# A minibinder for an actinomycete DUF6817 protein

The target is a DUF6817 domain-containing protein from Actinomycetes.

Target sequence: MGTFQDLGSLLLVRGADELDHAGGTLYVHLHRVAKRLTSLGASETLVIAGLAHAAYGTDGFPTHLFDWQQERPVLEAVIGPEAELLVYRYGSCERETSWRDLAEHRTVTDRFTGTSEELSTEELRDLIDLTIVNELDVLDHAPAVGSRLRAYLQELIPRWQSLASPAVYADASQVLQL

Starting binder sequence: SELDEILEEIAELQRQIAAVQRKLRRVEGDVGSMSPAERERRARKLRAKIAFLKYLVFYMRRVYFAVLDKLQ

Backbone model:
Amino acid sequence: MGTFQDLGSLLLVRGADELDHAGGTLYVHLHRVAKRLTSLGASETLVIAGLAHAAYGTDGFPTHLFDWQQERPVLEAVIGPEAELLVYRYGSCERETSWRDLAEHRTVTDRFTGTSEELSTEELRDLIDLTIVNELDVLDHAPAVGSRLRAYLQELIPRWQSLASPAVYADASQVLQL
Amino acid sequence: SELDEILEEIAELQRQIAAVQRKLRRVEGDVGSMSPAERERRARKLRAKIAFLKYLVFYMRRVYFAVLDKLQ
């Protein structure tokens, strides 16, 4: 039985289909992100992290499905330690301090603990690939902020070119006409 | 200016948040016309909508500061 199907069921148990998000519900958004990562050749670990990426909430979207203090073992038991760590990193990343110059300082600040961590090249690629695909999904499905988000991503995403996988960066380049 | 336009767009989102918050207070106070379970389910949906709108405001503030940095 596939980890992807087990995770999808857990997300429904946790109410992901009851939460508003870009283009409908969080559940639908999470599946679009996972599907796009799959189409871009992402690893199974990255695809699974994509489906679960909002588990602990994200910076600016504090609604969460799992408590980061108590329930990391619950998610880890379903998706494994590698995918769970990526989900934690995505949700804990303090975007204002971490994103703009990430290719230069290679460091993320954890908004839950206040600590900072320098990431490896592979860890940065996974984090940024997930970030880019997620942001493109929001752009496609949140018209209320669409023109502003497009301009913002046109400035931000080129800063990550050295971090992102070629396939993910090419997708962003095509969508944003970079 | 572009900064003033972004601030007005943020203000509109904040007005939407306030409107949903008023609906939420009415649902939470309406003990006579619906079951406790139904009241909680409606309240959860309204809280979820507020959370998503606040996410959009947070996003627009990042846009605001990105534009401000370019002008300096």

All structures and binding outcomes here are computational predictions, and none comes from an experiment.

## The middle of the two binder helices

The first candidate changes binder tyrosine 55 to arginine. Tyr55, on the second helix, lies against Gly60 and Phe61 in a target loop. Predicted binding is reduced, and the starting design remains the running best. The model cannot place this binder reliably, so there are no new contacts to read. A flexible, charged chain is probably a poor substitute for a flat ring beside the target's phenylalanine.

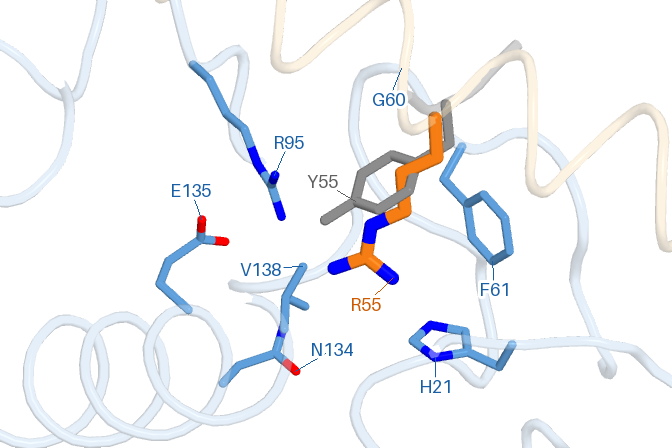
Binder tyrosine 55 to arginine, with the old side chain gray, the new one orange, and target residues including Gly60 and Phe61 blue. Each close-up shows one of several predicted models, with close polar atoms joined by dashes; only those that persist from model to model count as bonds in the text.

On the first helix, binder leucine 13, which makes no consistent contact with the target, is changed to phenylalanine. The result is a predicted gain, and the replacement is carried forward. Phe13 reaches target Ala144 and Val145, so the larger ring likely covers a nonpolar patch just beyond the leucine's reach.

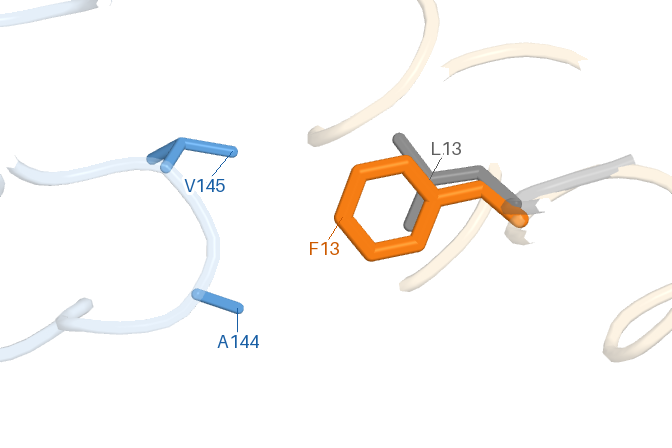
Binder leucine 13 to phenylalanine, with target Ala144 and Val145.

The next candidate combines binder leucine 56 to serine with tyrosine 59 to phenylalanine. Leu56 rests on target Val145, while Tyr59 hydrogen-bonds to target Glu135 and touches Val138 and Leu149. By the model, this pair is far less likely to bind, and both replacements are dropped. No trustworthy bound arrangement emerges. Serine gives up nonpolar surface and phenylalanine gives up a hydroxyl, but their effects cannot be separated here.

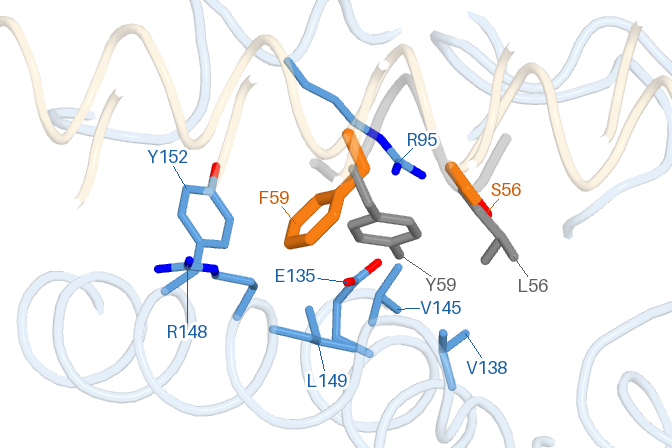
Binder leucine 56 to serine and tyrosine 59 to phenylalanine, with target residues including Glu135, Val138, Val145 and Leu149.

Another pairing takes binder glutamate 2 to lysine and tyrosine 55 to glutamine. In the running best, Glu2 forms a salt bridge with target Arg148, and Tyr55 meets target His21 and Phe61. The predicted loss is large, so neither is kept. Lys2 only grazes the arginine, and Gln55 retains Phe61 but not His21. Putting a positive charge near Arg148 and removing the aromatic ring could each contribute.

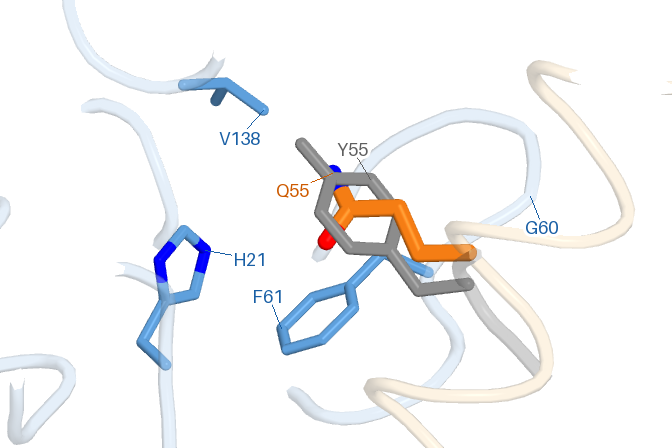
Binder tyrosine 55 to glutamine, with target His21, Gly60, Phe61 and Val138.

## Along the second helix, from target Tyr152 to the loops

Binder valine 63, which sits against target Arg148 and Tyr152, is changed to leucine. Predicted binding is sharply reduced, and valine stays. The binder's position becomes too uncertain for contacts to explain the result. Since both residues are nonpolar, shape is the likely issue: leucine branches one carbon farther from the backbone and may fit poorly against the target helix.

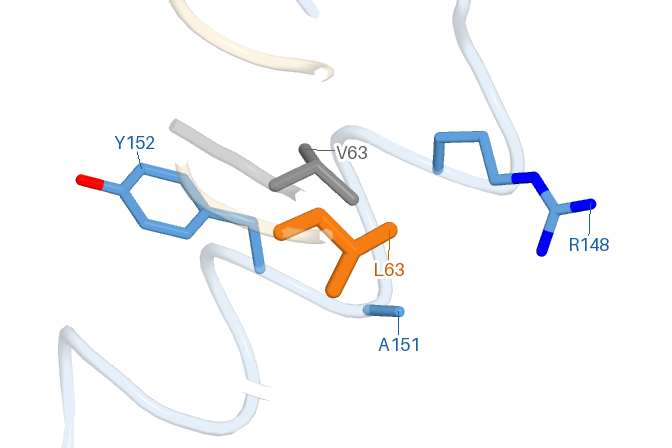
Binder valine 63 to leucine, with target Arg148, Ala151 and Tyr152.

Farther back along the helix, a candidate changes binder alanine 48 to arginine. The alanine's methyl group touches target Leu19. The predicted effect is strongly negative, leaving the running best as it is. Yet Arg48 lies along target Glu18, Leu19 and Asp20, with a hydrogen bond to the Glu18 backbone and a salt bridge to Asp20. These attractive contacts do not account for the loss. Perhaps fitting so long a side chain against the loop costs more than they return.

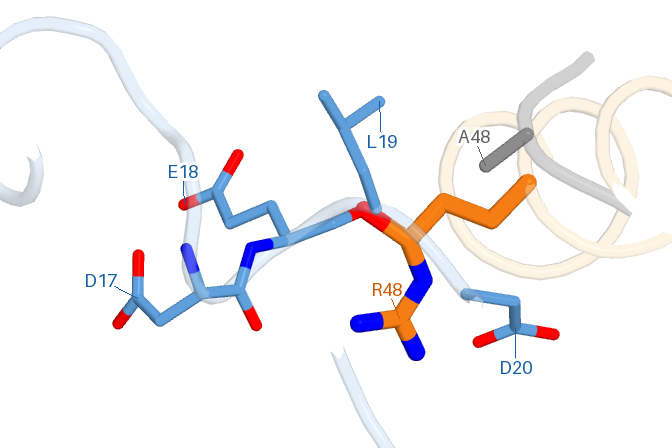
Binder alanine 48 to arginine, with target Asp17, Glu18, Leu19 and Asp20.

Next comes binder phenylalanine 58 to alanine, at a position where the ring lies over target Asp59 and Gly60. Predicted binding is greatly improved, and this becomes the running best. Ala58 still touches Gly60, and binder Arg62 gains a contact with target Arg95. A bulky hydrophobic ring is plausibly an awkward neighbor for the aspartate, and removing it may let the helix settle more comfortably against the loop.

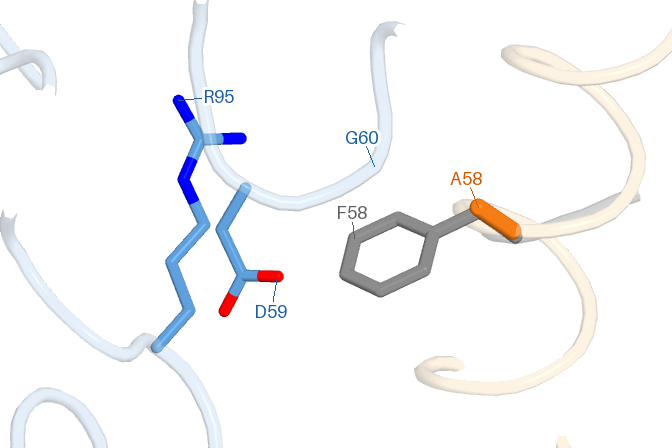
Binder phenylalanine 58 to alanine, with target Asp59, Gly60 and Arg95.

## Between target Phe61 and Val145

Binder tyrosine 55, still in contact with target His21 and Phe61, is now changed to methionine. This brings a large predicted loss, and tyrosine is retained. Met55 touches the same two residues, while binder Val63 gains target Arg148 and binder Tyr59 loses target Tyr152. Keeping the same neighbors is evidently not enough. Their rings probably favor a rigid aromatic partner over a flexible chain, even a nonpolar one.

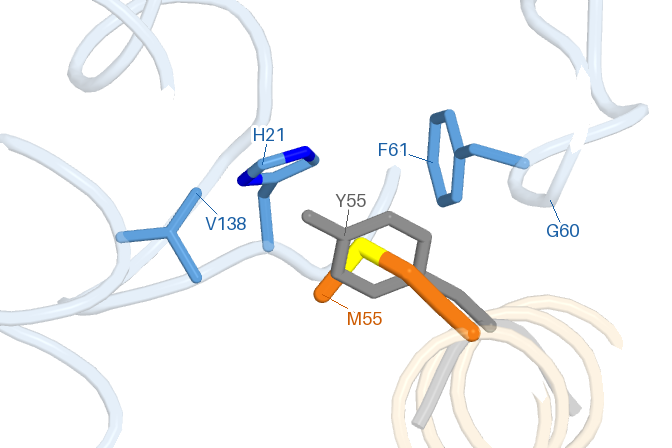
Binder tyrosine 55 to methionine, with target His21, Gly60, Phe61 and Val138.

The following candidate changes binder methionine 60 to tyrosine. Met60 nestles against target Val145 and Arg148. The model makes this candidate much less likely to bind, and it is set aside. Tyr60 keeps both partners, but three other contacts disappear: binder Phe13 with target Val145, binder Tyr55 with target His21, and the close fit of binder Tyr59 against target Glu135. That pattern suggests the stiff ring props the surfaces apart where methionine can bend to fit.

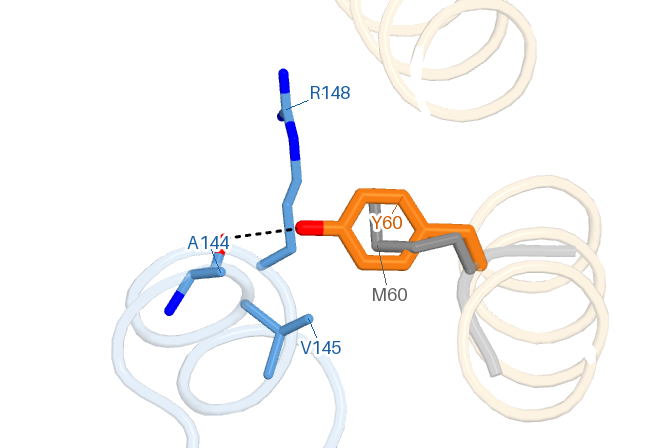
Binder methionine 60 to tyrosine, with target Ala144, Val145 and Arg148.

Binder tyrosine 59 to isoleucine is then paired with phenylalanine 65 to asparagine. Tyr59 has its hydrogen bond to target Glu135 and also touches Val138, Leu149 and Tyr152, whereas Phe65 has no lasting partner on the target. Predicted binding is improved, and both replacements join the running best. Ile59 only brushes target Val138, Val145 and Leu149. Asn65 hydrogen-bonds to target Glu96, and binder Val63 picks up target Arg148. The gain could come from the new polar contact, from less bulk at position 59, or from both. In this combination, at least, the bond to Glu135 is dispensable.

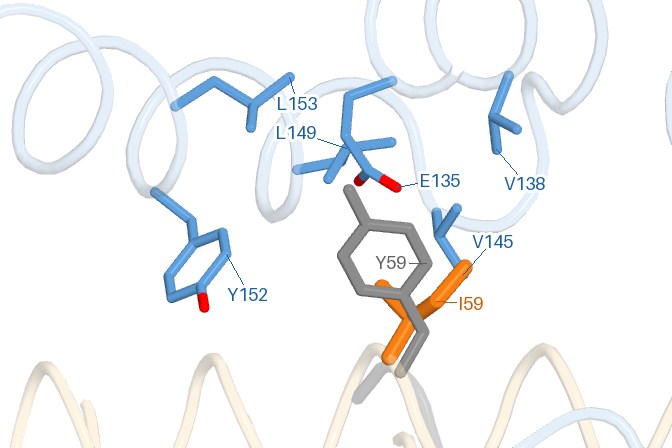
Binder tyrosine 59 to isoleucine, with target residues including Glu135, Val138, Val145 and Leu149.

Another candidate changes binder glutamate 9 to asparagine and tyrosine 55 to phenylalanine. Glu9 forms a salt bridge with target Arg148, and Tyr55 lies against target His21 and Phe61. Predicted binding is essentially unchanged, so the pair is not adopted. Asn9 makes only a glancing contact with the arginine. Phe55 holds both ring partners and adds target Val138, while binder Arg62 loses target Tyr152. The simplest reading is that the ring at 55 matters more than its hydroxyl, although opposing effects of the two replacements could be cancelling.

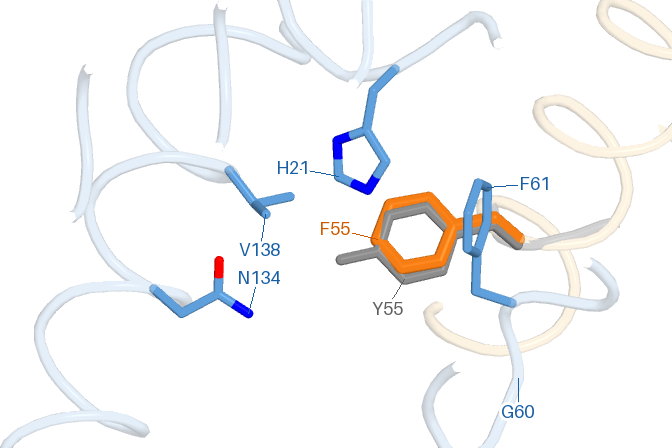
Binder tyrosine 55 to phenylalanine, with target residues including His21, Phe61 and Val138.

One position along, binder leucine 56, whose partner is target Val145, is changed to phenylalanine. The predicted effect is about neutral, and leucine stays. Phe56 spreads across target Ala142, Ala144 and Val145. There seems to be room for a larger nonpolar group here, but little to gain from the extra coverage.

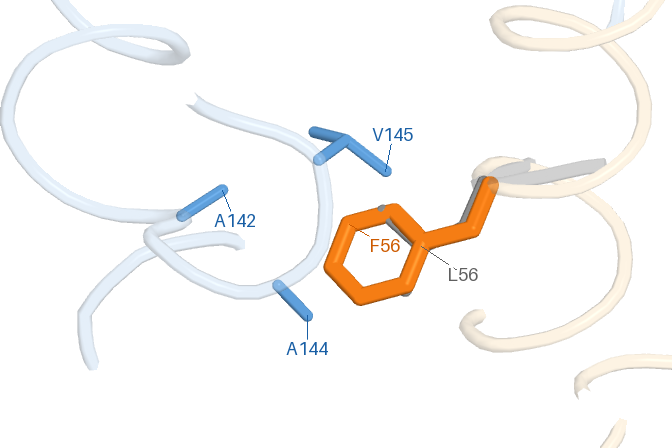
Binder leucine 56 to phenylalanine, with target Ala142, Ala144 and Val145.

## Around target Arg148, Tyr152 and Leu19

Binder methionine 60 to tryptophan comes together with arginine 62 to methionine. Met60 contacts target Val145 and Arg148, while Arg62 touches target Tyr152 and Arg95, despite sharing the latter's positive charge. Predicted binding is greatly reduced, and neither replacement is carried forward. Trp60 keeps the same partners, and Met62 meets target Trp99 and Tyr152. However, binder Glu9 loses its salt bridge to Arg148, and binder Phe13 again loses Val145. The resemblance to tyrosine at 60 points to crowding by a large ring, though the change at 62 may share the responsibility.

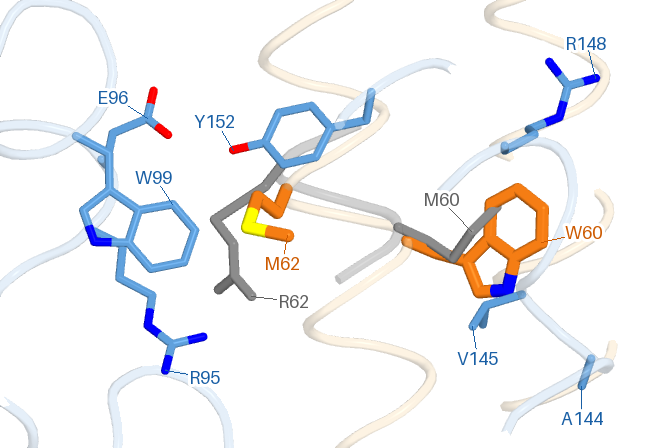
Binder methionine 60 to tryptophan and arginine 62 to methionine, with target residues including Arg95, Trp99, Val145, Arg148 and Tyr152.

Binder valine 63, next to target Arg148 and Tyr152, is now changed to isoleucine. By the model, the candidate is about as likely to bind as the running best, which keeps its valine. Ile63 holds both contacts and adds target Leu149, while binder Arg62 loses Tyr152. Isoleucine and valine both branch at the first side-chain carbon, which may explain why isoleucine is tolerated where the equally large leucine is not.

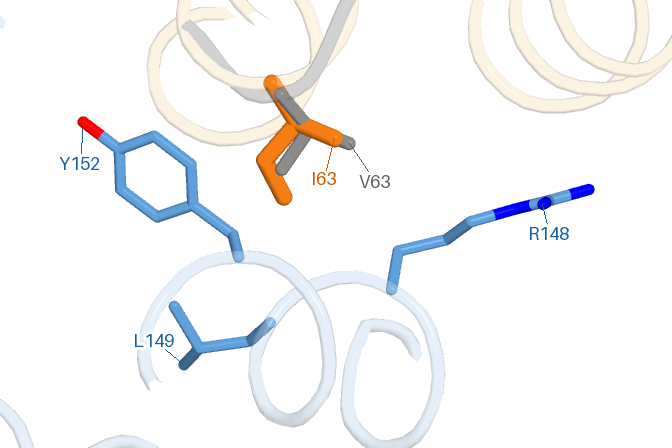
Binder valine 63 to isoleucine, with target Arg148, Leu149 and Tyr152.

Back at the contact with target Leu19, binder alanine 48 is changed to serine. There is no appreciable predicted gain or loss, and alanine remains. Ser48 keeps Leu19 and hydrogen-bonds to the backbone of target Glu18 and Asp20, as well as to the Asp20 side chain. Binder Arg62 also gains a hydrogen bond to the backbone of target Asp59. Serine is presumably small enough to fit, but its new bonds may do little more than replace those made with water.

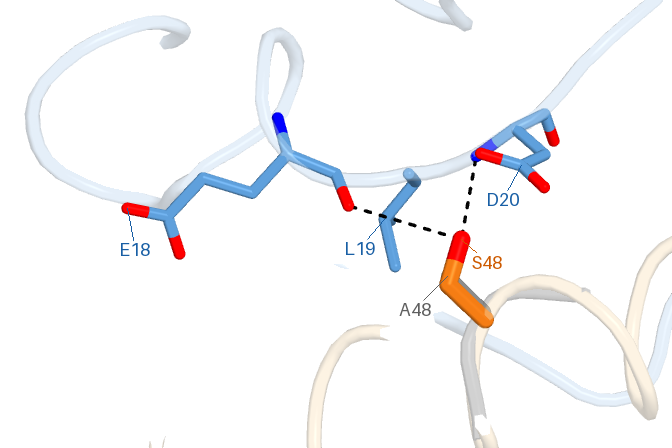
Binder alanine 48 to serine, with target Glu18, Leu19 and Asp20.

## The whole interface

The best design overall carries leucine 13 to phenylalanine, phenylalanine 58 to alanine, tyrosine 59 to isoleucine and phenylalanine 65 to asparagine. Its predicted binding is much improved over the start, and its interface is modelled with confidence.

Final binder sequence: SELDEILEEIAEFQRQIAAVQRKLRRVEGDVGSMSPAERERRARKLRAKIAFLKYLVAIMRRVYNAVLDKLQ

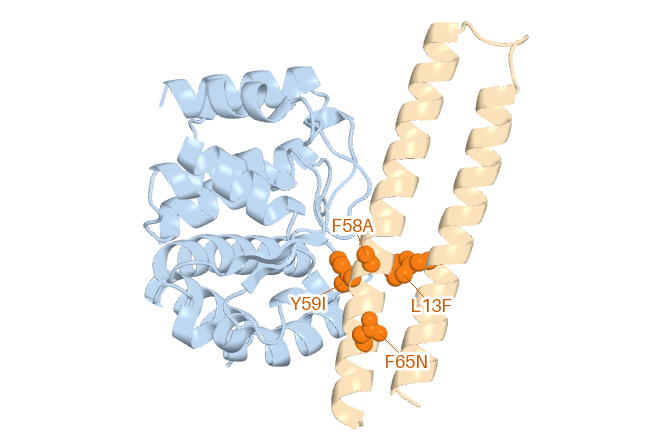
The final complex, with the target pale blue, the binder pale orange, and side chains that differ from the start as orange spheres.

The predictions favor an aromatic ring at binder position 55, against target His21 and Phe61, and a nonpolar cluster around target Val145. That cluster takes phenylalanine at binder position 13, leucine or phenylalanine at 56, and flexible methionine at 60. Facing the target's loops, the binder does best with small residues: alanine or serine at 48 and alanine at 58. Binder position 63 suits valine or isoleucine beside target Tyr152.

Binder Ile59 and Asn65 are favored as a pair, with the asparagine reaching target Glu96. The best design also keeps salt bridges from binder Glu2, Glu5 and Glu9 to target Arg148, and from binder Arg44 to target Glu18, though none is tested alone.

In the binder, the predictions argue against losing the ring at 55, adding bulk at 48 or 58, placing a large aromatic at 60, or using leucine at 63. Extra contacts do not by themselves improve predicted binding, and side chains appear to do best when they fit without disturbing their neighbors.